# Shaping a nanobody interface against YgiN

The target is the quinol monooxygenase YgiN from Bacillales. The site on it spans helices, strands and a short stretch of loop, and the binder is a 119-residue nanobody. All structures and binding outcomes here are computed predictions, and none comes from an experiment.

Target sequence: MSKYSLLGKFTVQEGKRDTLTDILLKAAESMMNLDECQIYLVNISEVELNTVYVYEVWRDEEAHQASLTLEATQTLIKRAKPIITGMERICTLKTVGGKGV

Starting nanobody: EVQLVESGGGLVQPGGSLRLSCAASGRTDSIFAVGWFRQAPGQEREFVALILIYYGYTDYSDSAKGRFTISRDNAKNTVYLQMNSLKPEDTGVYFCAADLLGSDDYDYWGQGTQVTVSS

A model of the two together, with the target as the first chain:
Amino acid sequence: MSKYSLLGKFTVQEGKRDTLTDILLKAAESMMNLDECQIYLVNISEVELNTVYVYEVWRDEEAHQASLTLEATQTLIKRAKPIITGMERICTLKTVGGKGV
Amino acid sequence: EVQLVESGGGLVQPGGSLRLSCAASGRTDSIFAVGWFRQAPGQEREFVALILIYYGYTDYSDSAKGRFTISRDNAKNTVYLQMNSLKPEDTGVYFCAADLLGSDDYDYWGQGTQVTVSS
Repeated sequence: MSKYSLLGKFTVQEGKRDTLTDILLKAAESMMNLDECQIYLVNISEVELNTVYVYEVWRDEEAHQASLTLEATQTLIKRAKPIITGMERICTLKTVGGKGV
Repeated sequence: EVQLVESGGGLVQPGGSLRLSCAASGRTDSIFAVGWFRQAPGQEREFVALILIYYGYTDYSDSAKGRFTISRDNAKNTVYLQMNSLKPEDTGVYFCAADLLGSDDYDYWGQGTQVTVSS
């Protein structure tokens, strides 16, 4: 069964990338107990110094939407919103298989 | 640097439906949320619905739940409010507003579109 995957790009206030990365890694830690979330990767670039990329793989879109109501997710959003200057979903994907899934 | 334009208002009988549109332009990647608000004459603006643009999460006022649906088309930078089972109490000017990243409040507002529900 295919999975619901997305790649997000977050632009952050200058000097705040480590702060955003820490916030997002705490979100990834909270996903450890969610079987519906199979992959949650926080990525930085050595060239784009004010950008963080997040790659997520979920059982389905409904599972991803349901996760947004969790207290931990709401806390993440509240902490991140003041320091993010841009949010873009680069792509939404149907993951059909591969190593790690 | 975000501009919002509402459309789709009009006159409808009770029980009818309307779909409102909120077209955004400018720095649309800075939009965290789009909300719909309405204002009846002599009253303060009240919250109707919101959508978080990146996440797709939606929330509704008690009066909108079950009757209204907010949605987005990110390719067109447009947010919709589908209003079903309309009541005379839904009459008012409907505004869309953008809550931008880096702030905690709605800073950008459209000019509004009139919705009138009467027999």

Numbering is sequential along each chain and follows no antibody scheme. At the start, the nanobody's CDR1 loop pairs with the backbone of target M87 and rests against target I77 and K81. CDR2 reaches from the target strands around F10 and M87 to the helix bearing L68, while CDR3 covers target K81 and I84 to M87. Each round makes replacements in the running best, initially this starting design.

## CDR3 and the CDR2 aromatics

Round 1 tries L100Y/D104S in CDR3. Binder L100 makes a backbone hydrogen bond to target K81, and binder D104 grazes target K81 and P82. Predicted affinity is compromised, so the starting design stays. The variant has no reliable placement on the target, which leaves no contacts to show which replacement is responsible.

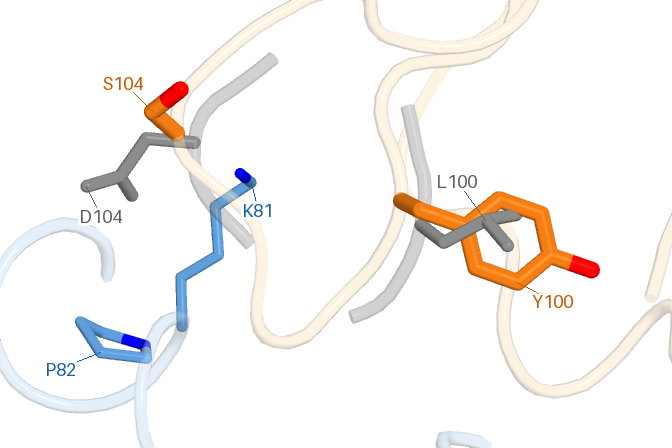
L100Y/D104S beside target K81 and P82, with old side chains gray, new ones orange and target residues blue. Dashes in these pictures mark polar contacts in a single prediction; some don't hold up in repeat predictions, and the text doesn't count them.

Round 2 tries Y54L. Binder Y54 lies against target G8, F10, M87, E88 and R89, with a backbone hydrogen bond to R89. The mutant's modelled binding is greatly diminished, and it is dropped. No dependable pose emerges. Glycine has no side chain, so target G8 probably leaves a hollow that a flat ring fills better than a branched leucine.

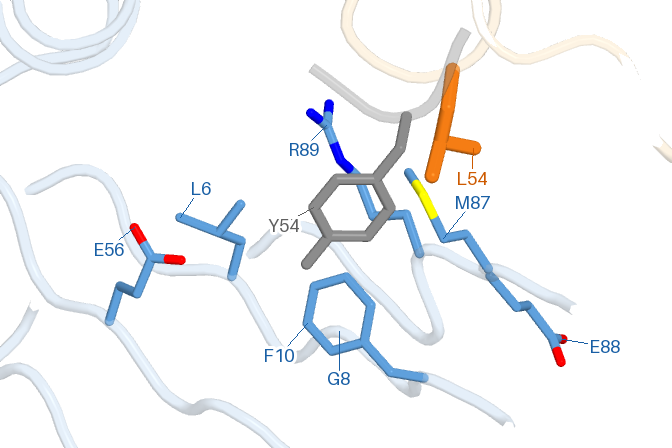
Y54L among target G8, F10, M87, E88 and R89.

Round 3 makes Y55T/G56F. Binder Y55 contacts target L68, I77 and M87 and has a backbone hydrogen bond to target Q65, which binder G56 only brushes. We'd expect binding to be far weaker than the running best's, and neither replacement is kept. The complex cannot be modelled with confidence. Threonine may leave the hydrophobic patch uncovered, or the loop may need glycine's flexibility.

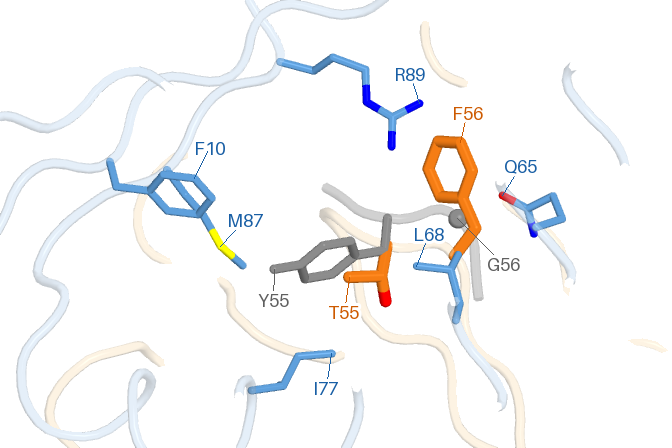
Y55T/G56F with target Q65, L68, I77 and M87.

## Along the target's helices and strand backbone

Round 4 brings in F32R/L101K. Binder F32 rests on target I77 and K81, and binder L101 runs along target I84 to M87. The pair is worth a look, because it hardly moves predicted binding despite adding positive charge.

The pose shifts, and both new residues hydrogen-bond to the backbone of target M87. Binder L50 and L52 now meet target K81 and binder Y57 meets target I77, while binder Y54 leaves target F10, M87 and E88. Gains and losses seem to cancel, and the running best is unchanged.

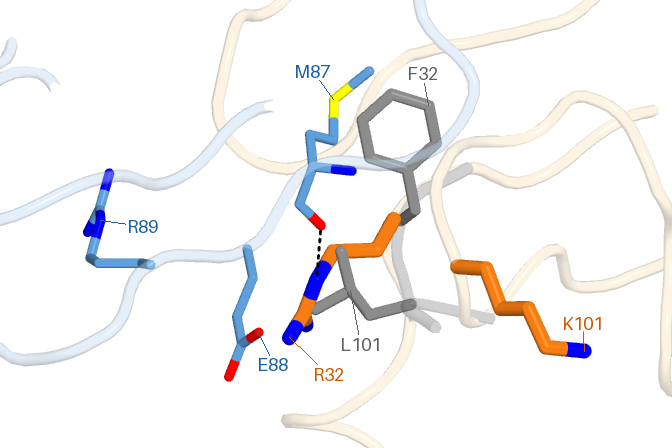
F32R/L101K near target M87, E88 and R89, with the old binder laid onto the new pose.

Round 5 tests Y57W/D104T. Binder Y57 leans on target L68 and T69, and binder D104 is only just in reach of target K81 and P82. The prediction classes this mutant as affinity-reducing, and it is set aside. Its pose is uncertain. Tryptophan may be too bulky beside the helix, though this round also shares the loss of D104 with round 1.

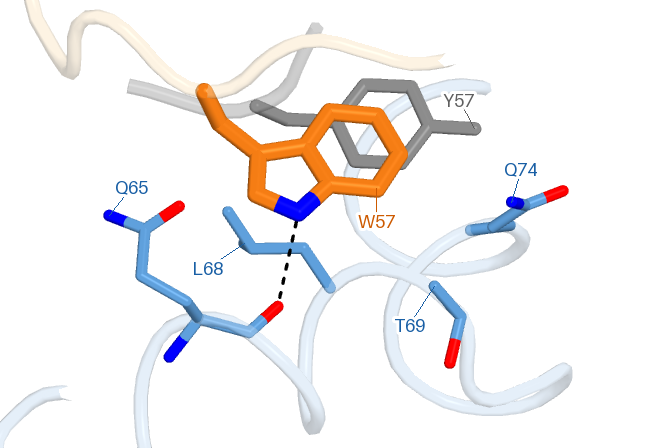
Y57W beside target Q65, L68, T69 and Q74.

Round 6 makes Y57I alone, replacing the same tyrosine on target L68 and T69. Predicted affinity is improved, and the variant becomes the running best. Binder I57 keeps target L68 but gives up T69, and binder G102 loses its backbone bond with target I84. These losses do not explain the gain; perhaps a compact hydrophobic side chain simply sits more comfortably against the helix.

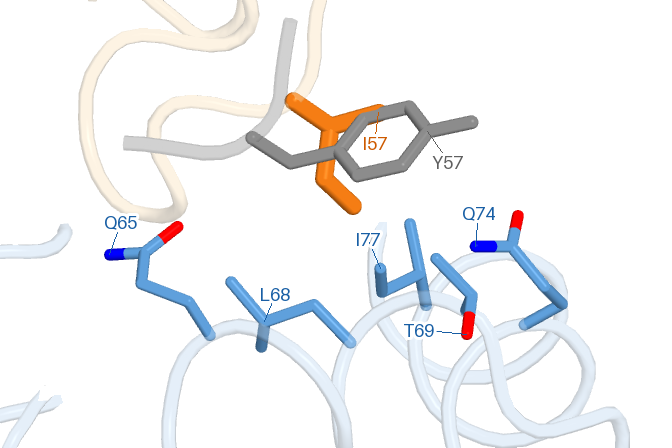
Y57I with target L68, T69, Q74 and I77.

Round 7 tries D29T/D99E. Binder D29 pairs backbone to backbone with target M87, and binder D99 forms a salt bridge with target K81. The mutant's computed binding is enhanced, so both replacements join Y57I in the running best.

Binder T29 retains the backbone bond and adds contact with target E88, while binder E99 retains the bridge. Elsewhere, binder Y55 loses target L68, and binder L100 loses its bond to target K81. Removing a negative charge near target E88 may help, as may glutamate's longer reach, but the round cannot separate them.

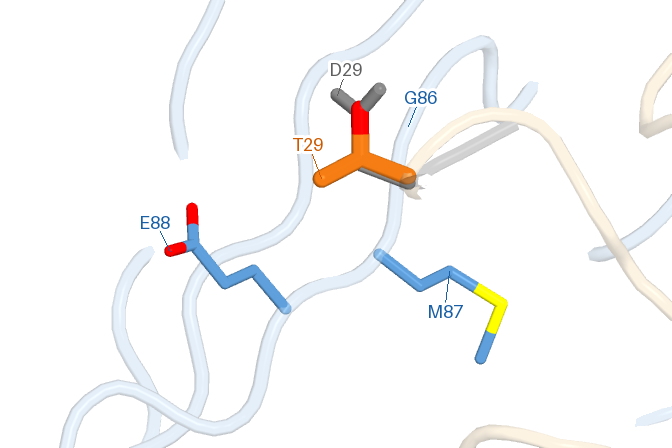
D29T alongside target G86, M87 and E88.

Round 8 makes S30I/F32G in CDR1. Binder S30 hydrogen-bonds to the backbone of target T85, and binder F32 covers target I77 and K81. For this variant, we'd expect binding to be much weaker than the running best's, so it goes no further. No convincing complex is predicted. Isoleucine lacks serine's hydroxyl and glycine removes the ring entirely, and either loss could matter.

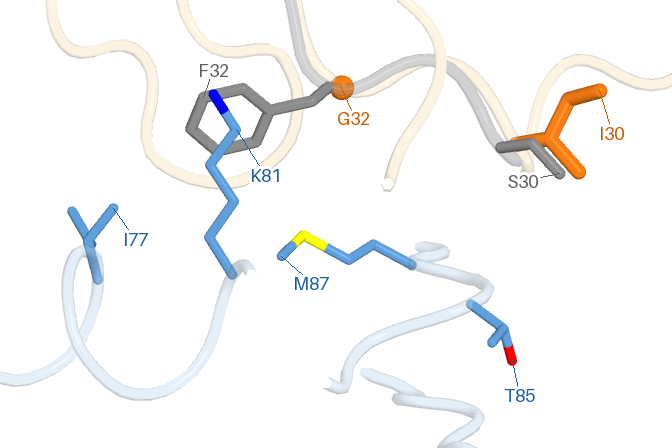
S30I/F32G with target I77, K81, T85 and M87.

## The aromatic contacts and the charges around target K81

Round 9 tests Y54N/E99L. Binder Y54 sits on the strands around target G8 and F10, and binder E99 bridges to target K81. This pair is instructive because it severely impairs predicted binding, and it is discarded. With no trustworthy pose, the reason is an inference: a small polar group replaces a ring on a largely nonpolar surface, while a neutral group replaces the lysine's charge partner.

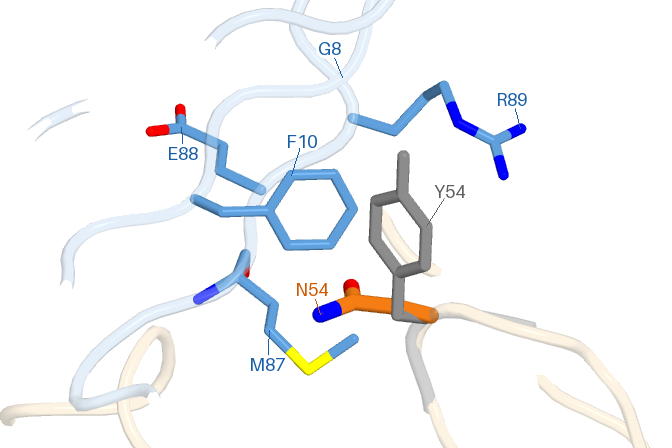
Y54N near target G8, F10, M87, E88 and R89, with the variant laid onto the earlier design's pose.

Round 10 tries Y55I/E99D. Binder Y55 now touches target I77 and M87, and binder E99 still pairs with target K81. The mutant is computed to be strongly affinity-reducing and is not kept. It finds no clear binding position. Aspartate formed the salt bridge in the starting design, so suspicion falls more on losing the ring at 55, although the shorter acid may contribute.

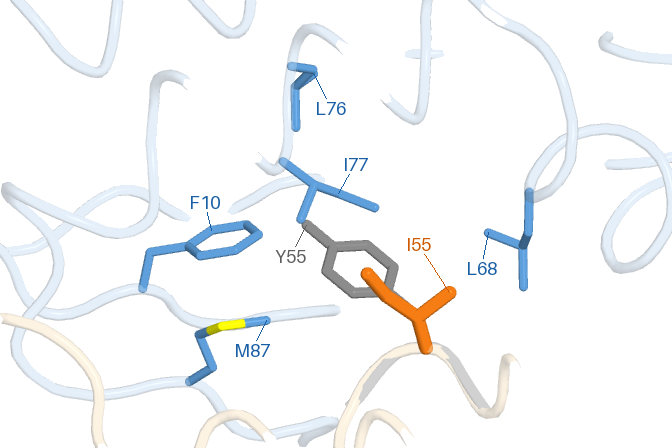
Y55I among target F10, L68, I77 and M87.

Round 11 makes F32Y, adding a hydroxyl to the ring that meets target I77 and K81. Predicted affinity is essentially unaltered, and F32 stays. Binder Y32 holds on to target K81 but no longer contacts I77. Together with round 4, this suggests that the position has some latitude among large side chains.

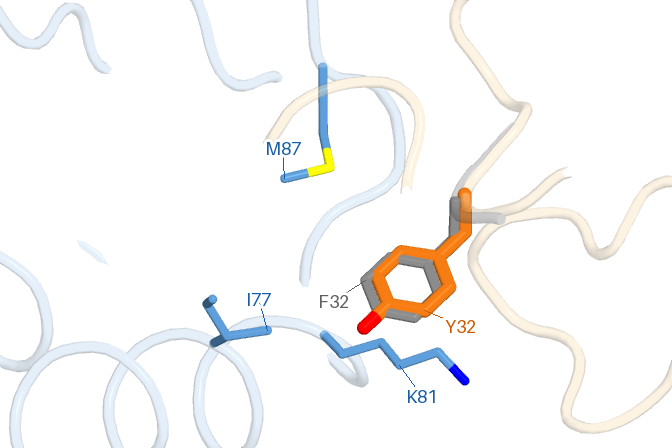
F32Y beside target I77, K81 and M87.

Round 12 tests Y54F/Y55W. Binder Y54 covers target G8, F10 and M87 to R89, and binder Y55 covers target I77 and M87. The mutant's modelled binding is enhanced, and both replacements enter the running best.

Binder F54 keeps the same packing partners without the hydrogen bond to target R89, and binder S103 loses its backbone bond to target K81. Binder W55 extends to target F10 and L68 as well as I77 and M87. Its broad indole plausibly links the hydrophobic surfaces of strand and helix, though the share due to F54 is not isolated.

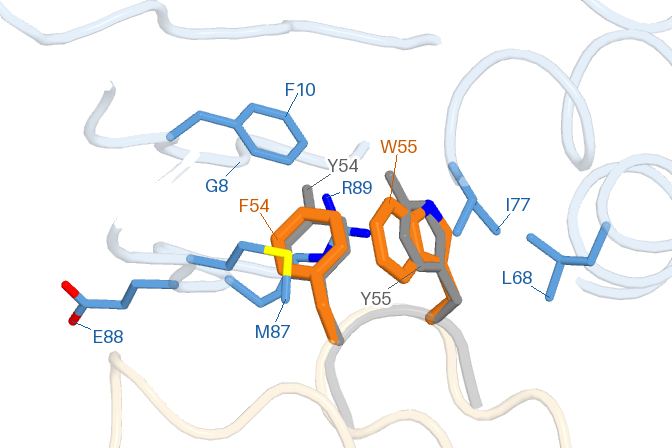
Y54F/Y55W with target G8, F10, L68, I77, M87 and R89.

Round 13 tries F54M/D104W. Binder F54 lies over the target strands, and binder D104 by now has its own salt bridge with target K81. We'd expect far weaker binding than the running best's, and the variant is dropped. Its placement is unresolved. Flexible methionine may be a poor substitute for a ring, echoing leucine in round 2, and tryptophan cannot supply the lost charge.

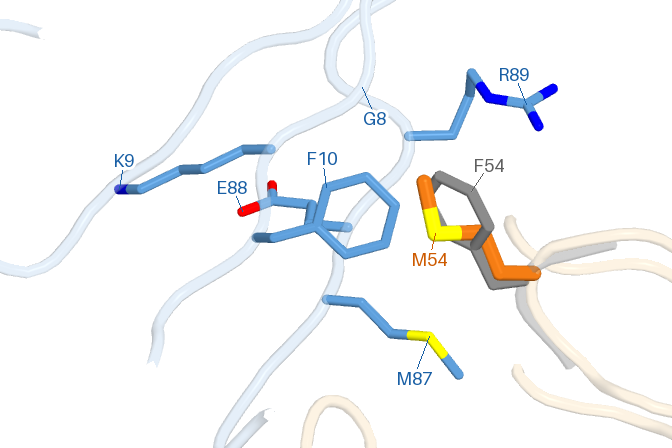
F54M among target G8, F10, M87, E88 and R89.

Round 14 makes T29D/W55Y, restoring two starting residues. Binder T29 pairs with the backbone of target M87, and binder W55 spans target F10, L68, I77 and M87. The reversal deserves attention because it greatly impairs computed binding, so T29 and W55 remain.

Binder D29 keeps the backbone bond and binder S103 regains its bond to target K81, but binder Y55 reaches only target I77 and M87. Reduced hydrophobic coverage and an acid back near target E88 are both plausible causes.

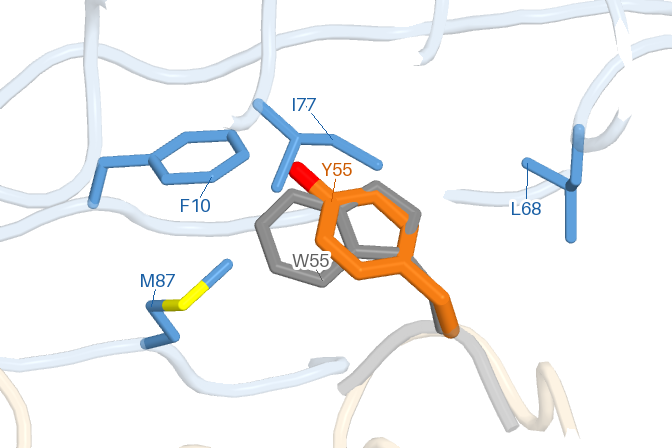
W55Y with target F10, L68, I77 and M87.

Round 15 tests F54Y/W55F, changing the ring over target G8 and F10 and the neighboring ring that stretches to target L68. The prediction classes it as affinity-reducing, and the running best stands. Binder Y54 packs as F54 did, whereas binder F55 retains only target I77. Binder F32 picks up target M87 and binder S103 bonds to target K81, apparently without making up the difference. The contacts point to the smaller ring at 55, though both positions change.

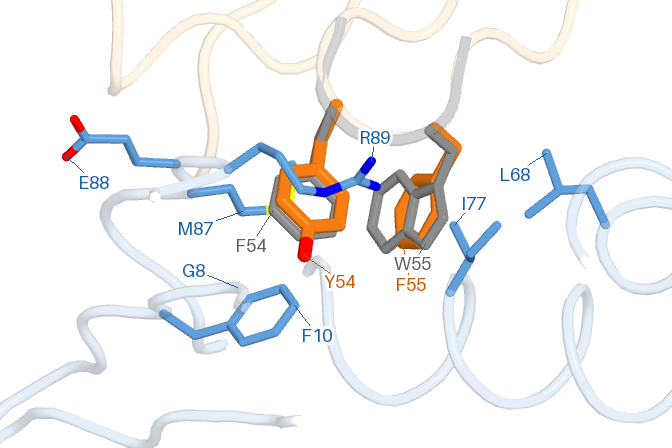
F54Y/W55F with target G8, F10, L68, I77 and M87.

## CDR1 and CDR3

Round 16 makes V34I, at a binder position with no lasting target contact. Predicted affinity is about the same, and V34 is retained. Binder I34 makes no steady contact either, which probably explains the indifference. The salt bridge from binder D104 to target K81 disappears, suggesting that it is dispensable here.

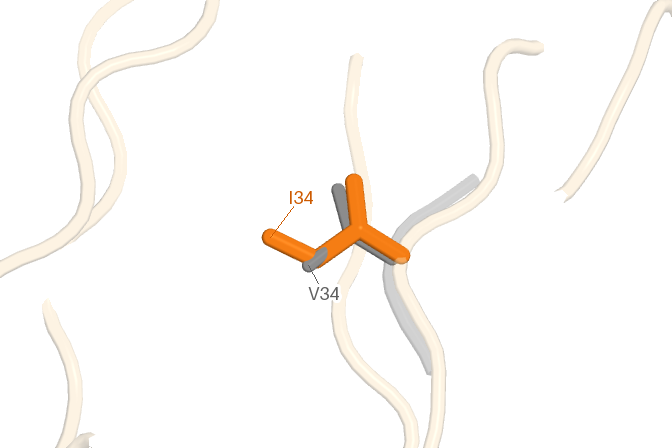
V34I, with no target residue close enough to be drawn.

Round 17 tries T29S/E99M. Binder T29 holds the backbone of target M87, and binder E99 pairs with target K81. The mutant's predicted binding is diminished, and neither replacement is adopted. Binder S29 preserves the backbone bond and binder S103 regains its bond to target K81, but binder M99 only skims that lysine. The lost salt bridge is the likelier cause, although threonine's methyl group may also count.

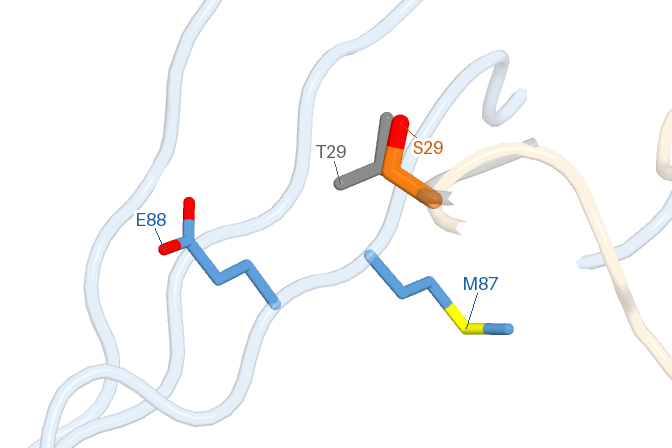
T29S beside target M87 and E88.

## The whole interface

The overall best is the design from round 12, carrying D29T/Y54F/Y55W/Y57I/D99E. It is predicted to bind far better than the start, and its interface is modelled with confidence.

Final nanobody: EVQLVESGGGLVQPGGSLRLSCAASGRTTSIFAVGWFRQAPGQEREFVALILIFWGITDYSDSAKGRFTISRDNAKNTVYLQMNSLKPEDTGVYFCAAELLGSDDYDYWGQGTQVTVSS

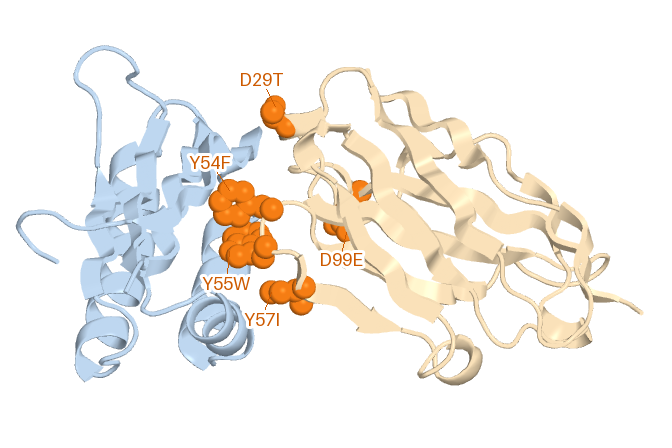
The whole final complex, with the target pale blue, the binder pale orange and side chains that differ from the start as orange spheres.

The predictions favor an aromatic pair in CDR2: phenylalanine at binder 54 over target G8, F10 and M87 to R89, and tryptophan at 55 reaching across target F10, L68, I77 and M87. Next to them, isoleucine at 57 suits target L68 better than tyrosine does. Binder F32 and L101 extend the nonpolar contact, although a shifted pose tolerates long basic residues in their place.

Around this core, the favored design has threonine at binder 29, paired with the backbone of target M87, and glutamate at 99, bridging to target K81. Binder D104 also meets that lysine, but its bridge appears less important. Several hydrogen bonds disappear as predicted binding improves, so good packing seems to matter more than preserving each of them.

The predictions argue most strongly against nonaromatic residues at binder 54 or 55. They also discourage a smaller ring at 55, an acid at 29, a neutral residue at 99 and glycine at 32. Apart from leucine at 54, these cautions all rest on paired replacements, so the cost at each single position remains an inference.